Side-chain replacements in a minibinder against a bacterial flavoprotein domain-containing protein

The target was a bacterial flavoprotein domain-containing protein, possibly a single domain of it. Its site was a mostly helical surface on which threonines and hydrophobic side chains lay among acidic residues and arginines.

Target sequence: MIDSYTFGRMVIDGRVYQADLMIVSGQVQAGWWRREGHLVEVEDVTDILAARPEILVVGTGSPGQMRVSDTLARTLRDLAIELVEQPTPAATATYNQLAAEGRNTAAAFHLTC

Starting binder, 66 residues: SMLQRLAAAIRELQRKGASAQAIQELQTLFALARIYKRKGNEVMFNRYSEIFKRVARRNGATDNFQ

Here is the predicted structure of the unmutated complex.
Amino acid sequence: MIDSYTFGRMVIDGRVYQADLMIVSGQVQAGWWRREGHLVEVEDVTDILAARPEILVVGTGSPGQMRVSDTLARTLRDLAIELVEQPTPAATATYNQLAAEGRNTAAAFHLTC
Amino acid sequence: SMLQRLAAAIRELQRKGASAQAIQELQTLFALARIYKRKGNEVMFNRYSEIFKRVARRNGATDNFQ
Repeated sequence: MIDSYTFGRMVIDGRVYQADLMIVSGQVQAGWWRREGHLVEVEDVTDILAARPEILVVGTGSPGQMRVSDTLARTLRDLAIELVEQPTPAATATYNQLAAEGRNTAAAFHLTC
Repeated sequence: SMLQRLAAAIRELQRKGASAQAIQELQTLFALARIYKRKGNEVMFNRYSEIFKRVARRNGATDNFQ
């Protein structure tokens, strides 16, 4: 469960994270890095794709400039993985709601601009 | 076949000691290419084959994808 988010800082299960991160099968993978800072490509989320979640929540940062590539969006649709792209403040609430509903939910969060 | 060449590249990189992360990435990309091949979606099959090749070359695979 995500306890809080402020610009550049996310607290998950009592632990503080200050770099971009993913949540895959309920496990936080800290230090998530992308070759292009505001573009999420297939290569950036292979762990998520291998896990085949029901839903991927992408926190696009604050104010929300990060985007999912066309190839990734199409792949998610073809694999029946629902994609939610939202600015990170809203994305944290969405992730917590979906996880509380028992949905198999993965996340990729950009914490800054 | 192209899928056979992609699989061979994974084995080559395993023998060369590529990281577990790099091997997992390639296995995932291979699985996606295989899915699209089975669906007959040549556009996406070719897309994932090219992504695979780029990642494999970055990790030191020989260029046997012709």

Every structure and outcome described here came from computation, and none was measured in an experiment.

The binder met the target with its second and third helices. Each mutant was built on the best design so far, called the template, and compared with it.

The first mutant carried Met44Tyr in binder helix 3, where methionine had rested against the target's Arg74. With this replacement present, the binder's hold was predicted to loosen. The mutant could not be placed reliably on the target, so its contacts offered no explanation, though a rigid ring may have fitted less easily than a flexible chain.

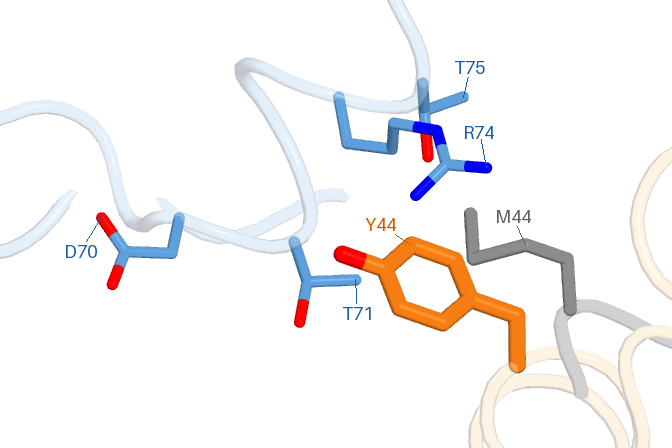
Met44Tyr is shown near target Thr71, Arg74 and Thr75, with the old side chain gray, the new one orange and target residues blue. Dashes in these pictures mark polar contacts in a single prediction; the text goes by what most predictions agree on, which may be fewer bonds.

Tyr36Phe, in helix 2, removed the hydroxyl from a tyrosine that lay against the target's Asp78 and hydrogen-bonded to it. Modelled with the target, this mutant seemed a weaker binder. Its placement was uncertain, but phenylalanine has no hydroxyl to offer a carboxylate, which was a plausible cause.

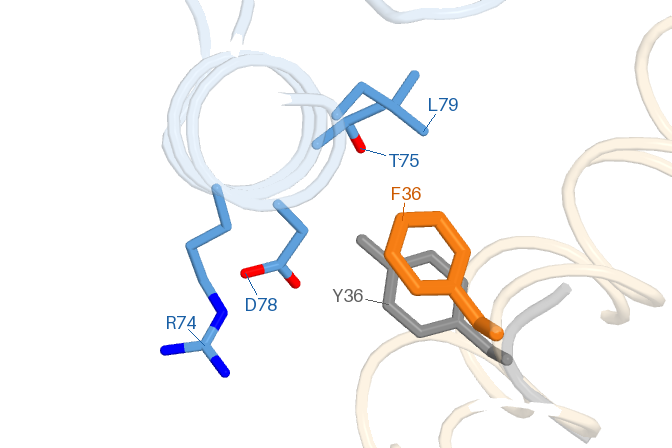
Tyr36Phe is shown with target Arg74, Thr75, Asp78 and Leu79.

Thr28Val changed a helix 2 residue that sat against the target's Thr46. Its predicted effect was to weaken binding. No dependable arrangement of the complex emerged. Valine has nearly the shape of threonine, with a methyl in place of the hydroxyl, so polarity probably mattered here.

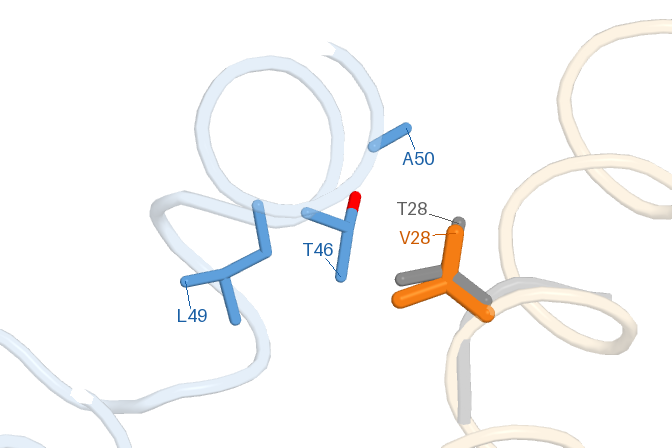
Thr28Val is shown with target Thr46, Leu49 and Ala50.

Tyr48Phe altered a helix 3 tyrosine that touched the target's Val42, Thr71 and Thr75 and hydrogen-bonded to Thr75. The computed verdict was reduced binding. The new contacts could not be read with confidence, but since the ring remained, the missing hydroxyl was the likely reason.

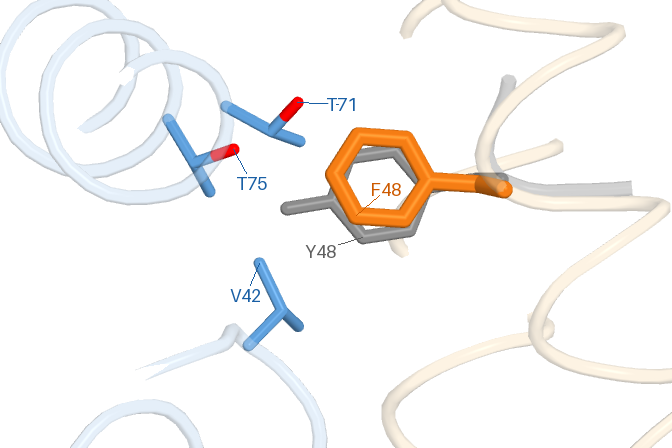
Tyr48Phe is shown with target Val42, Thr71 and Thr75.

Gln21Met and Arg58Trp came together. Gln21 in helix 2 had only grazed the target's Asp47, while Arg58 in helix 3 stood near the like charge of the target's Arg35. The prediction for this pair was far worse binding. No reliable complex was obtained, and neither replacement could be blamed alone. Removing an apparent repulsion was evidently no guarantee of a gain.

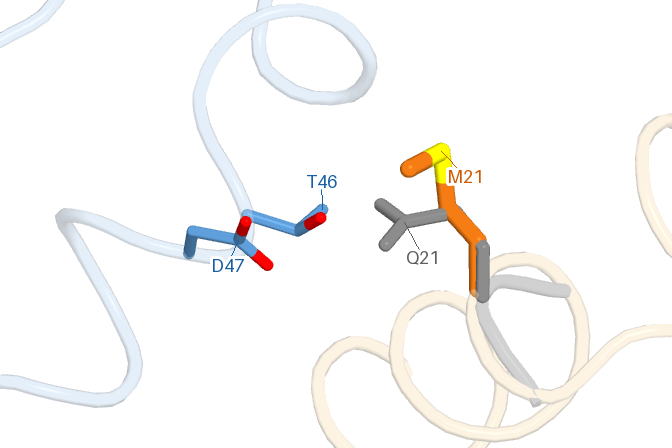
Gln21Met is shown near target Thr46 and Asp47, with the mutant laid onto the template's pose.

Glu25Lys reversed the charge of a helix 2 residue that leaned on the target's Thr46. The modelled interaction gained greatly in strength, and this mutant became the template. Lys25 touched the target's Glu43 as well as Thr46, and the binder's Val55 also reached Glu43. With the target's Glu43 and Asp47 nearby, the replacement probably turned repulsion into attraction, which can act at a distance without a salt bridge.

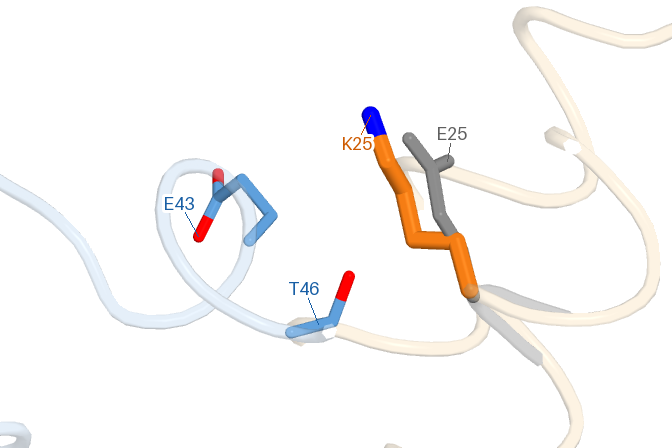
Glu25Lys is shown with target Glu43 and Thr46.

Tyr48Phe was then made on the Lys25 template, where the tyrosine still met target Val42, Thr71 and Thr75 and bonded to the last. With phenylalanine there, the hold was expected to loosen sharply. The ring stayed against Val42 and Thr75 but lost the hydrogen bond and the Thr71 contact. The binder's Leu32 gained a contact with target Leu79, which apparently could not make up for the hydroxyl.

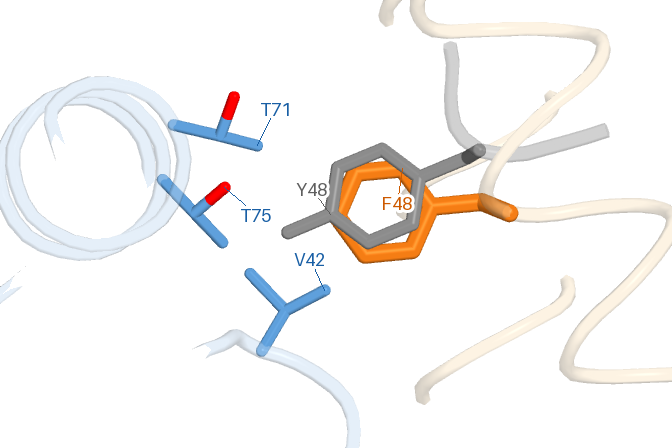
Tyr48Phe is shown beside Val42, Thr71 and Thr75 of the target.

Thr28Leu put a larger, nonpolar side chain where threonine had met the target's Thr46. In the model, this mutant appeared to be a much weaker binder. It found no trustworthy position on the target. Leucine lacks the hydroxyl, as valine did, and its bulk may also have crowded the interface.

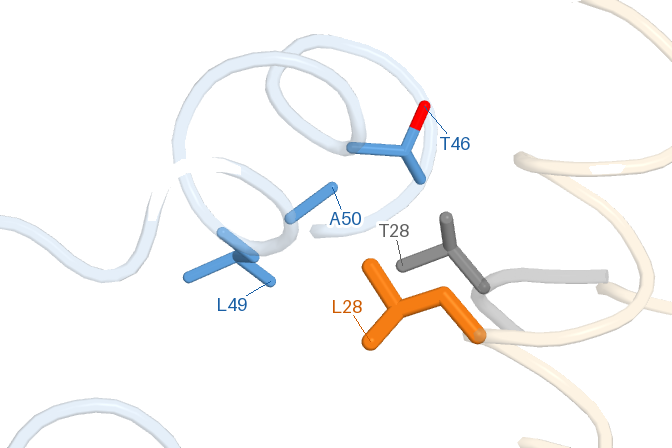
Thr28Leu is shown with target Thr46, Leu49 and Ala50.

Arg47Thr and Tyr48Arg changed neighbours in helix 3. Arg47 had touched and hydrogen-bonded to target Thr71, and Tyr48 had covered Val42, Thr71 and Thr75 while bonding to Thr75. Together the replacements weakened predicted binding severely. The geometry of the complex was left in doubt. Losing the tyrosine was a reasonable suspect, given the Tyr48Phe results, but its share could not be separated.

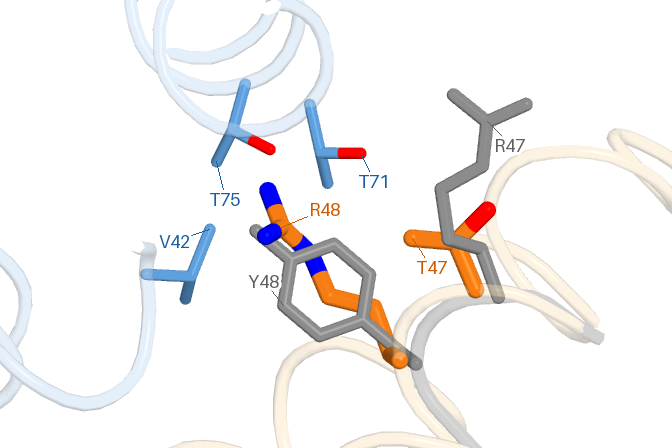
Arg47Thr and Tyr48Arg are shown near target Val42, Thr71 and Thr75, with the mutant laid onto the template's pose.

Lys25Asn shortened and neutralized the side chain lying along target Glu43 and Thr46. The verdict was greatly reduced binding in the model. Asn25 hydrogen-bonded to Thr46, but neither it nor the binder's Val55 touched Glu43. A new hydrogen bond seemed a poor exchange for lysine's reach and positive charge.

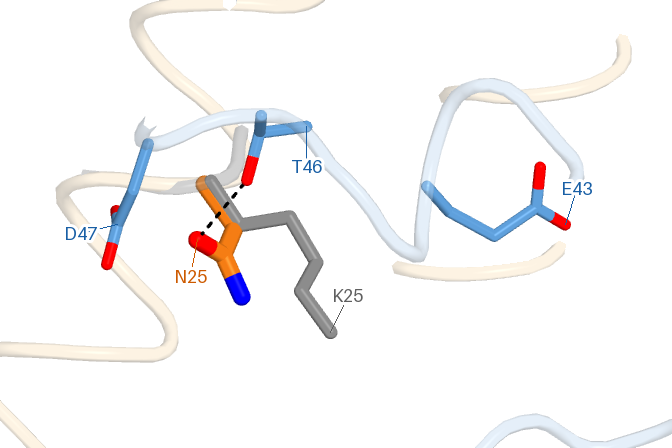
Lys25Asn is shown with target Glu43, Thr46 and Asp47.

Thr28Ile kept the branched shape of the threonine facing target Thr46 but made it larger and nonpolar. The computed call was worse binding. Ile28 retained Thr46 and also reached the target's Ala50, so wider contact did not mean a better design. Valine, leucine and isoleucine all lacked threonine's hydroxyl, the simplest explanation for their shared result.

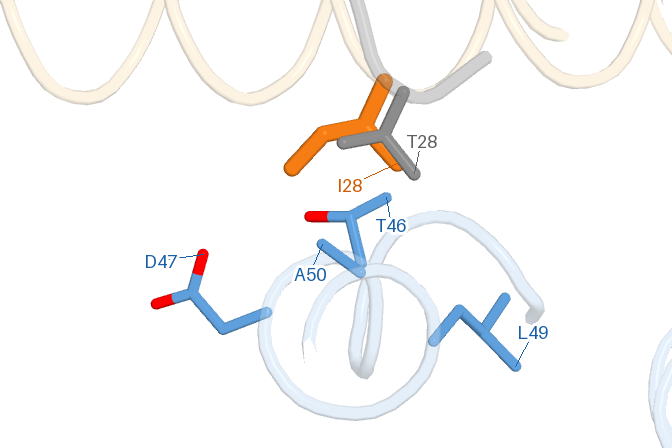
Thr28Ile is shown with target Thr46, Asp47, Leu49 and Ala50.

Tyr36Phe was repeated on the Lys25 template, whose tyrosine still touched and bonded to target Asp78. The predicted interaction lost strength against the template. Phe36 remained against Asp78 without the hydrogen bond, which suggested that the bond added something the ring alone could not supply.

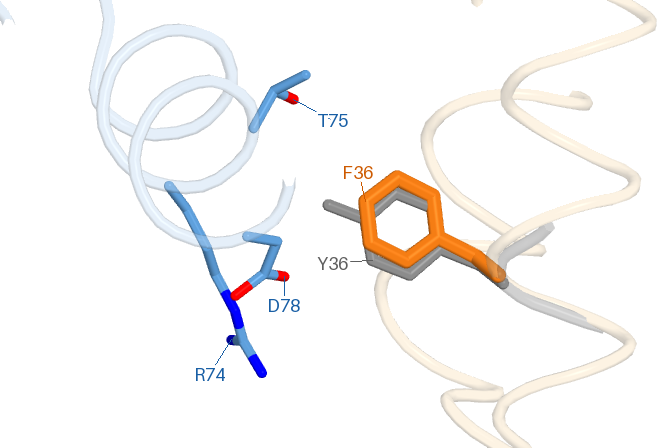
Tyr36Phe is shown with target Arg74, Thr75 and Asp78.

Arg47Glu reversed the charge of the helix 3 residue that touched and hydrogen-bonded to target Thr71. With glutamate present, the hold was predicted to tighten, and the replacement joined Lys25 in the template. Glu47 kept the same kinds of contact with Thr71, while the binder's Lys25 gained a hydrogen bond to the backbone of target Glu43. The local contacts did not explain the gain, though a negative charge may have suited the nearby target Arg74 better.

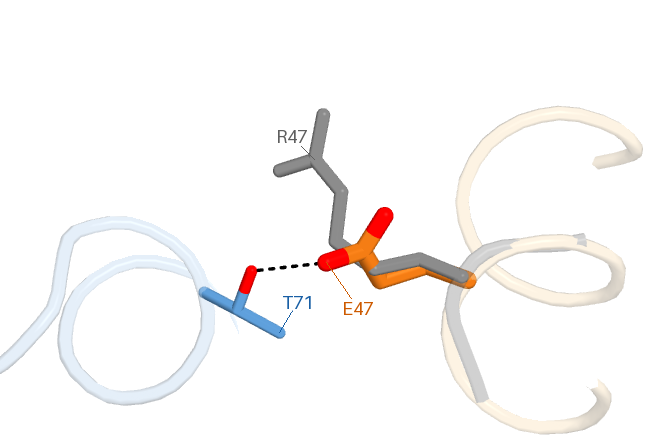
Arg47Glu is shown with target Thr71.

Lys25Gln was paired with Met44Leu. Lys25 had lain against target Glu43 and Thr46 and bonded to the Glu43 backbone, and Met44 had met target Arg74. The modelled mutant looked a far weaker binder. It could not be positioned with any certainty. Both positions had been sensitive to single replacements, so either or both could have been responsible.

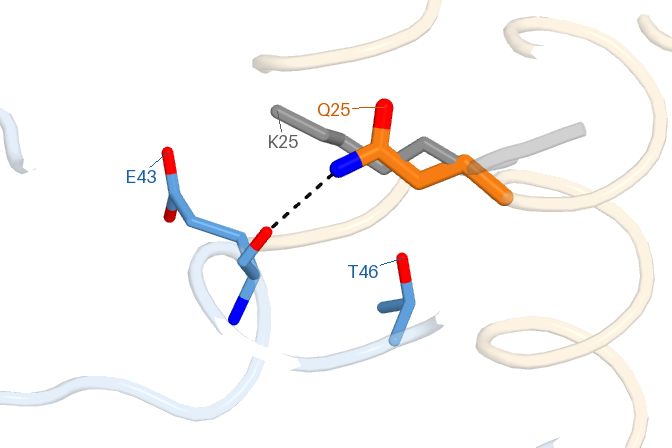
Lys25Gln is shown with target Glu43 and Thr46.

Arg54Tyr replaced a helix 3 arginine that formed a salt bridge with target Glu43. Its effect was to weaken computed binding greatly. Tyr54 instead touched and hydrogen-bonded to the target's loop residue Arg35, while the binder's Arg58 lost both its contact with Arg35 and its own salt bridge to Glu43. The loss of charge pairing with Glu43 probably outweighed the new bond.

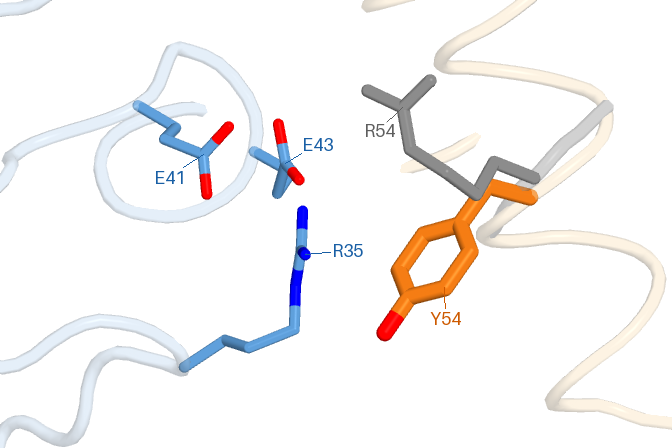
Arg54Tyr is shown with target Arg35, Glu41 and Glu43.

Met44Asn and Tyr48Phe changed the methionine beside target Arg74 and the tyrosine bonded to target Thr75. The predicted verdict was much reduced binding. Asn44 only brushed Arg74 and Asp78, and Phe48 kept Val42, Thr71 and Thr75 without the hydrogen bond. Elsewhere, binder Leu32 reached target Leu79, binder Glu47 formed a salt bridge with Arg74, and binder Arg58 no longer rested on target Arg35. Thinner packing and the missing hydroxyl may both have contributed.

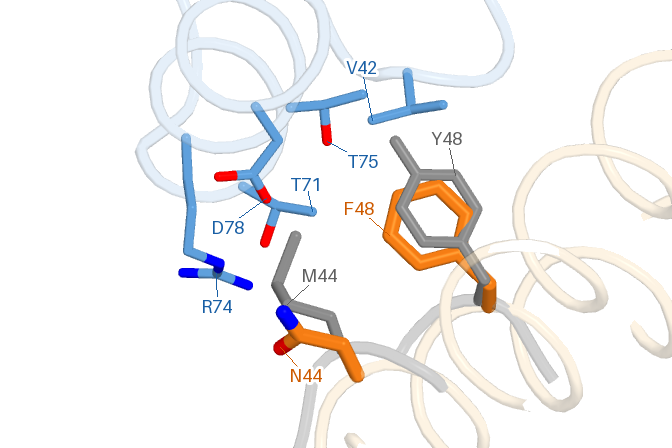
Met44Asn and Tyr48Phe are shown with target Val42, Thr71, Arg74, Thr75 and Asp78.

Gln24Arg and Leu32Ile both lay in helix 2. Gln24, hydrogen-bonded to target Asp47 in the starting design, had no steady partner in this template, and Leu32 only skimmed target Leu49, Thr75 and Leu79. The call was better predicted binding, and both replacements entered the template. Arg24 formed a salt bridge with Asp47, and Ile32 settled against Leu49. Binder Thr28 gained target Ala50, while binder Tyr48 lost target Thr71. Charge pairing and a closer hydrophobic fit were both plausible causes, but neither replacement was tested alone.

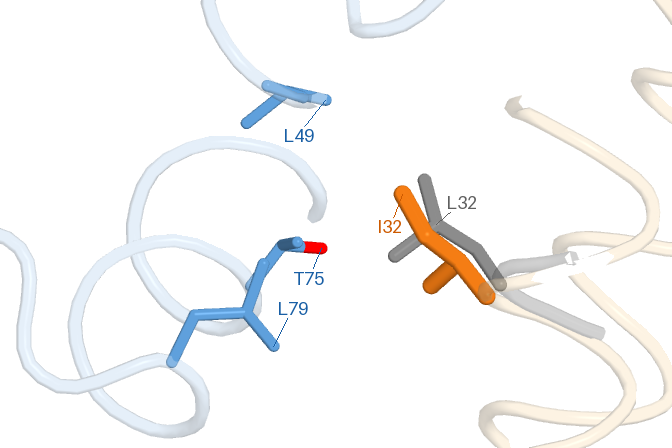
Leu32Ile is shown with target Leu49, Thr75 and Leu79.

Met44Ile put a branched side chain in place of the methionine against target Arg74. The computed interaction lost a great deal of strength relative to the template. Ile44 still touched Arg74, binder Glu47 gained a salt bridge to it, and binder Val55 met target Glu43. Binder Arg54 came near the like charge of target Arg35, against which binder Arg58 no longer lay. These mixed changes did not clearly explain so large a loss, though methionine's long, unbranched chain may have fitted better than a branch or a ring.

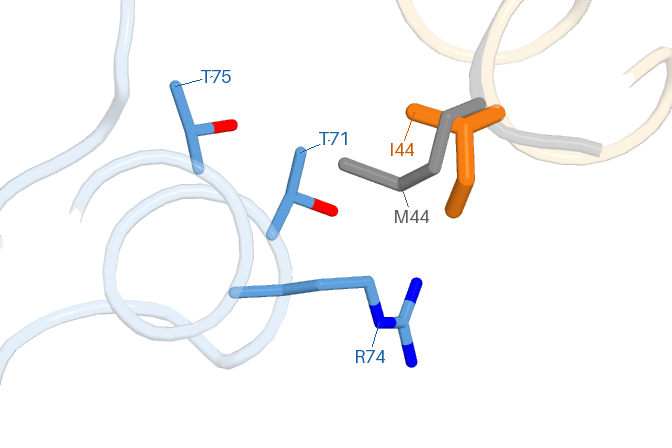
Met44Ile is shown with target Thr71, Arg74 and Thr75.

The best design carried Gln24Arg, Glu25Lys, Leu32Ile and Arg47Glu. It was predicted to bind far better than the starting design, and its interface was modelled with confidence.

Final sequence: SMLQRLAAAIRELQRKGASAQAIRKLQTLFAIARIYKRKGNEVMFNEYSEIFKRVARRNGATDNFQ

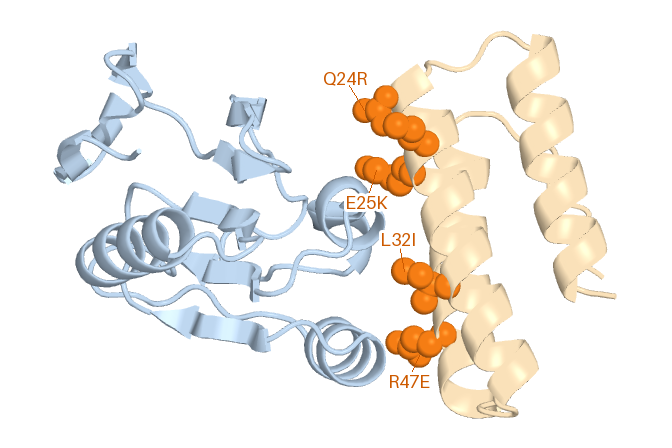
The whole final complex is shown with the target pale blue, the binder pale orange and the side chains that differ from the start as orange spheres.

Overall, the predictions favored positive charge facing the target's acidic Glu43 and Asp47. Lysine at binder position 25 gave the largest gain, and arginine at 24 was favored in combination with isoleucine at 32, which met target Leu49. Arginine was also strongly preferred to tyrosine at 54, although its salt bridge was not evident in the final complex. At 47, facing target Thr71, glutamate was preferred to arginine.

The rest of the favored interface relied on binder tyrosines at 36 and 48, hydrogen-bonded to target Asp78 and Thr75 respectively, a small polar threonine at 28 against target Thr46, and a flexible methionine at 44 against target Arg74. Binder Leu29, Ile51 and Arg58 added contacts but were never varied alone. The predictions argued against removing the hydroxyls at 28, 36 and 48, neutralizing 25 or 54, or putting a ring or branch at 44, even when the mutant gained a contact in exchange.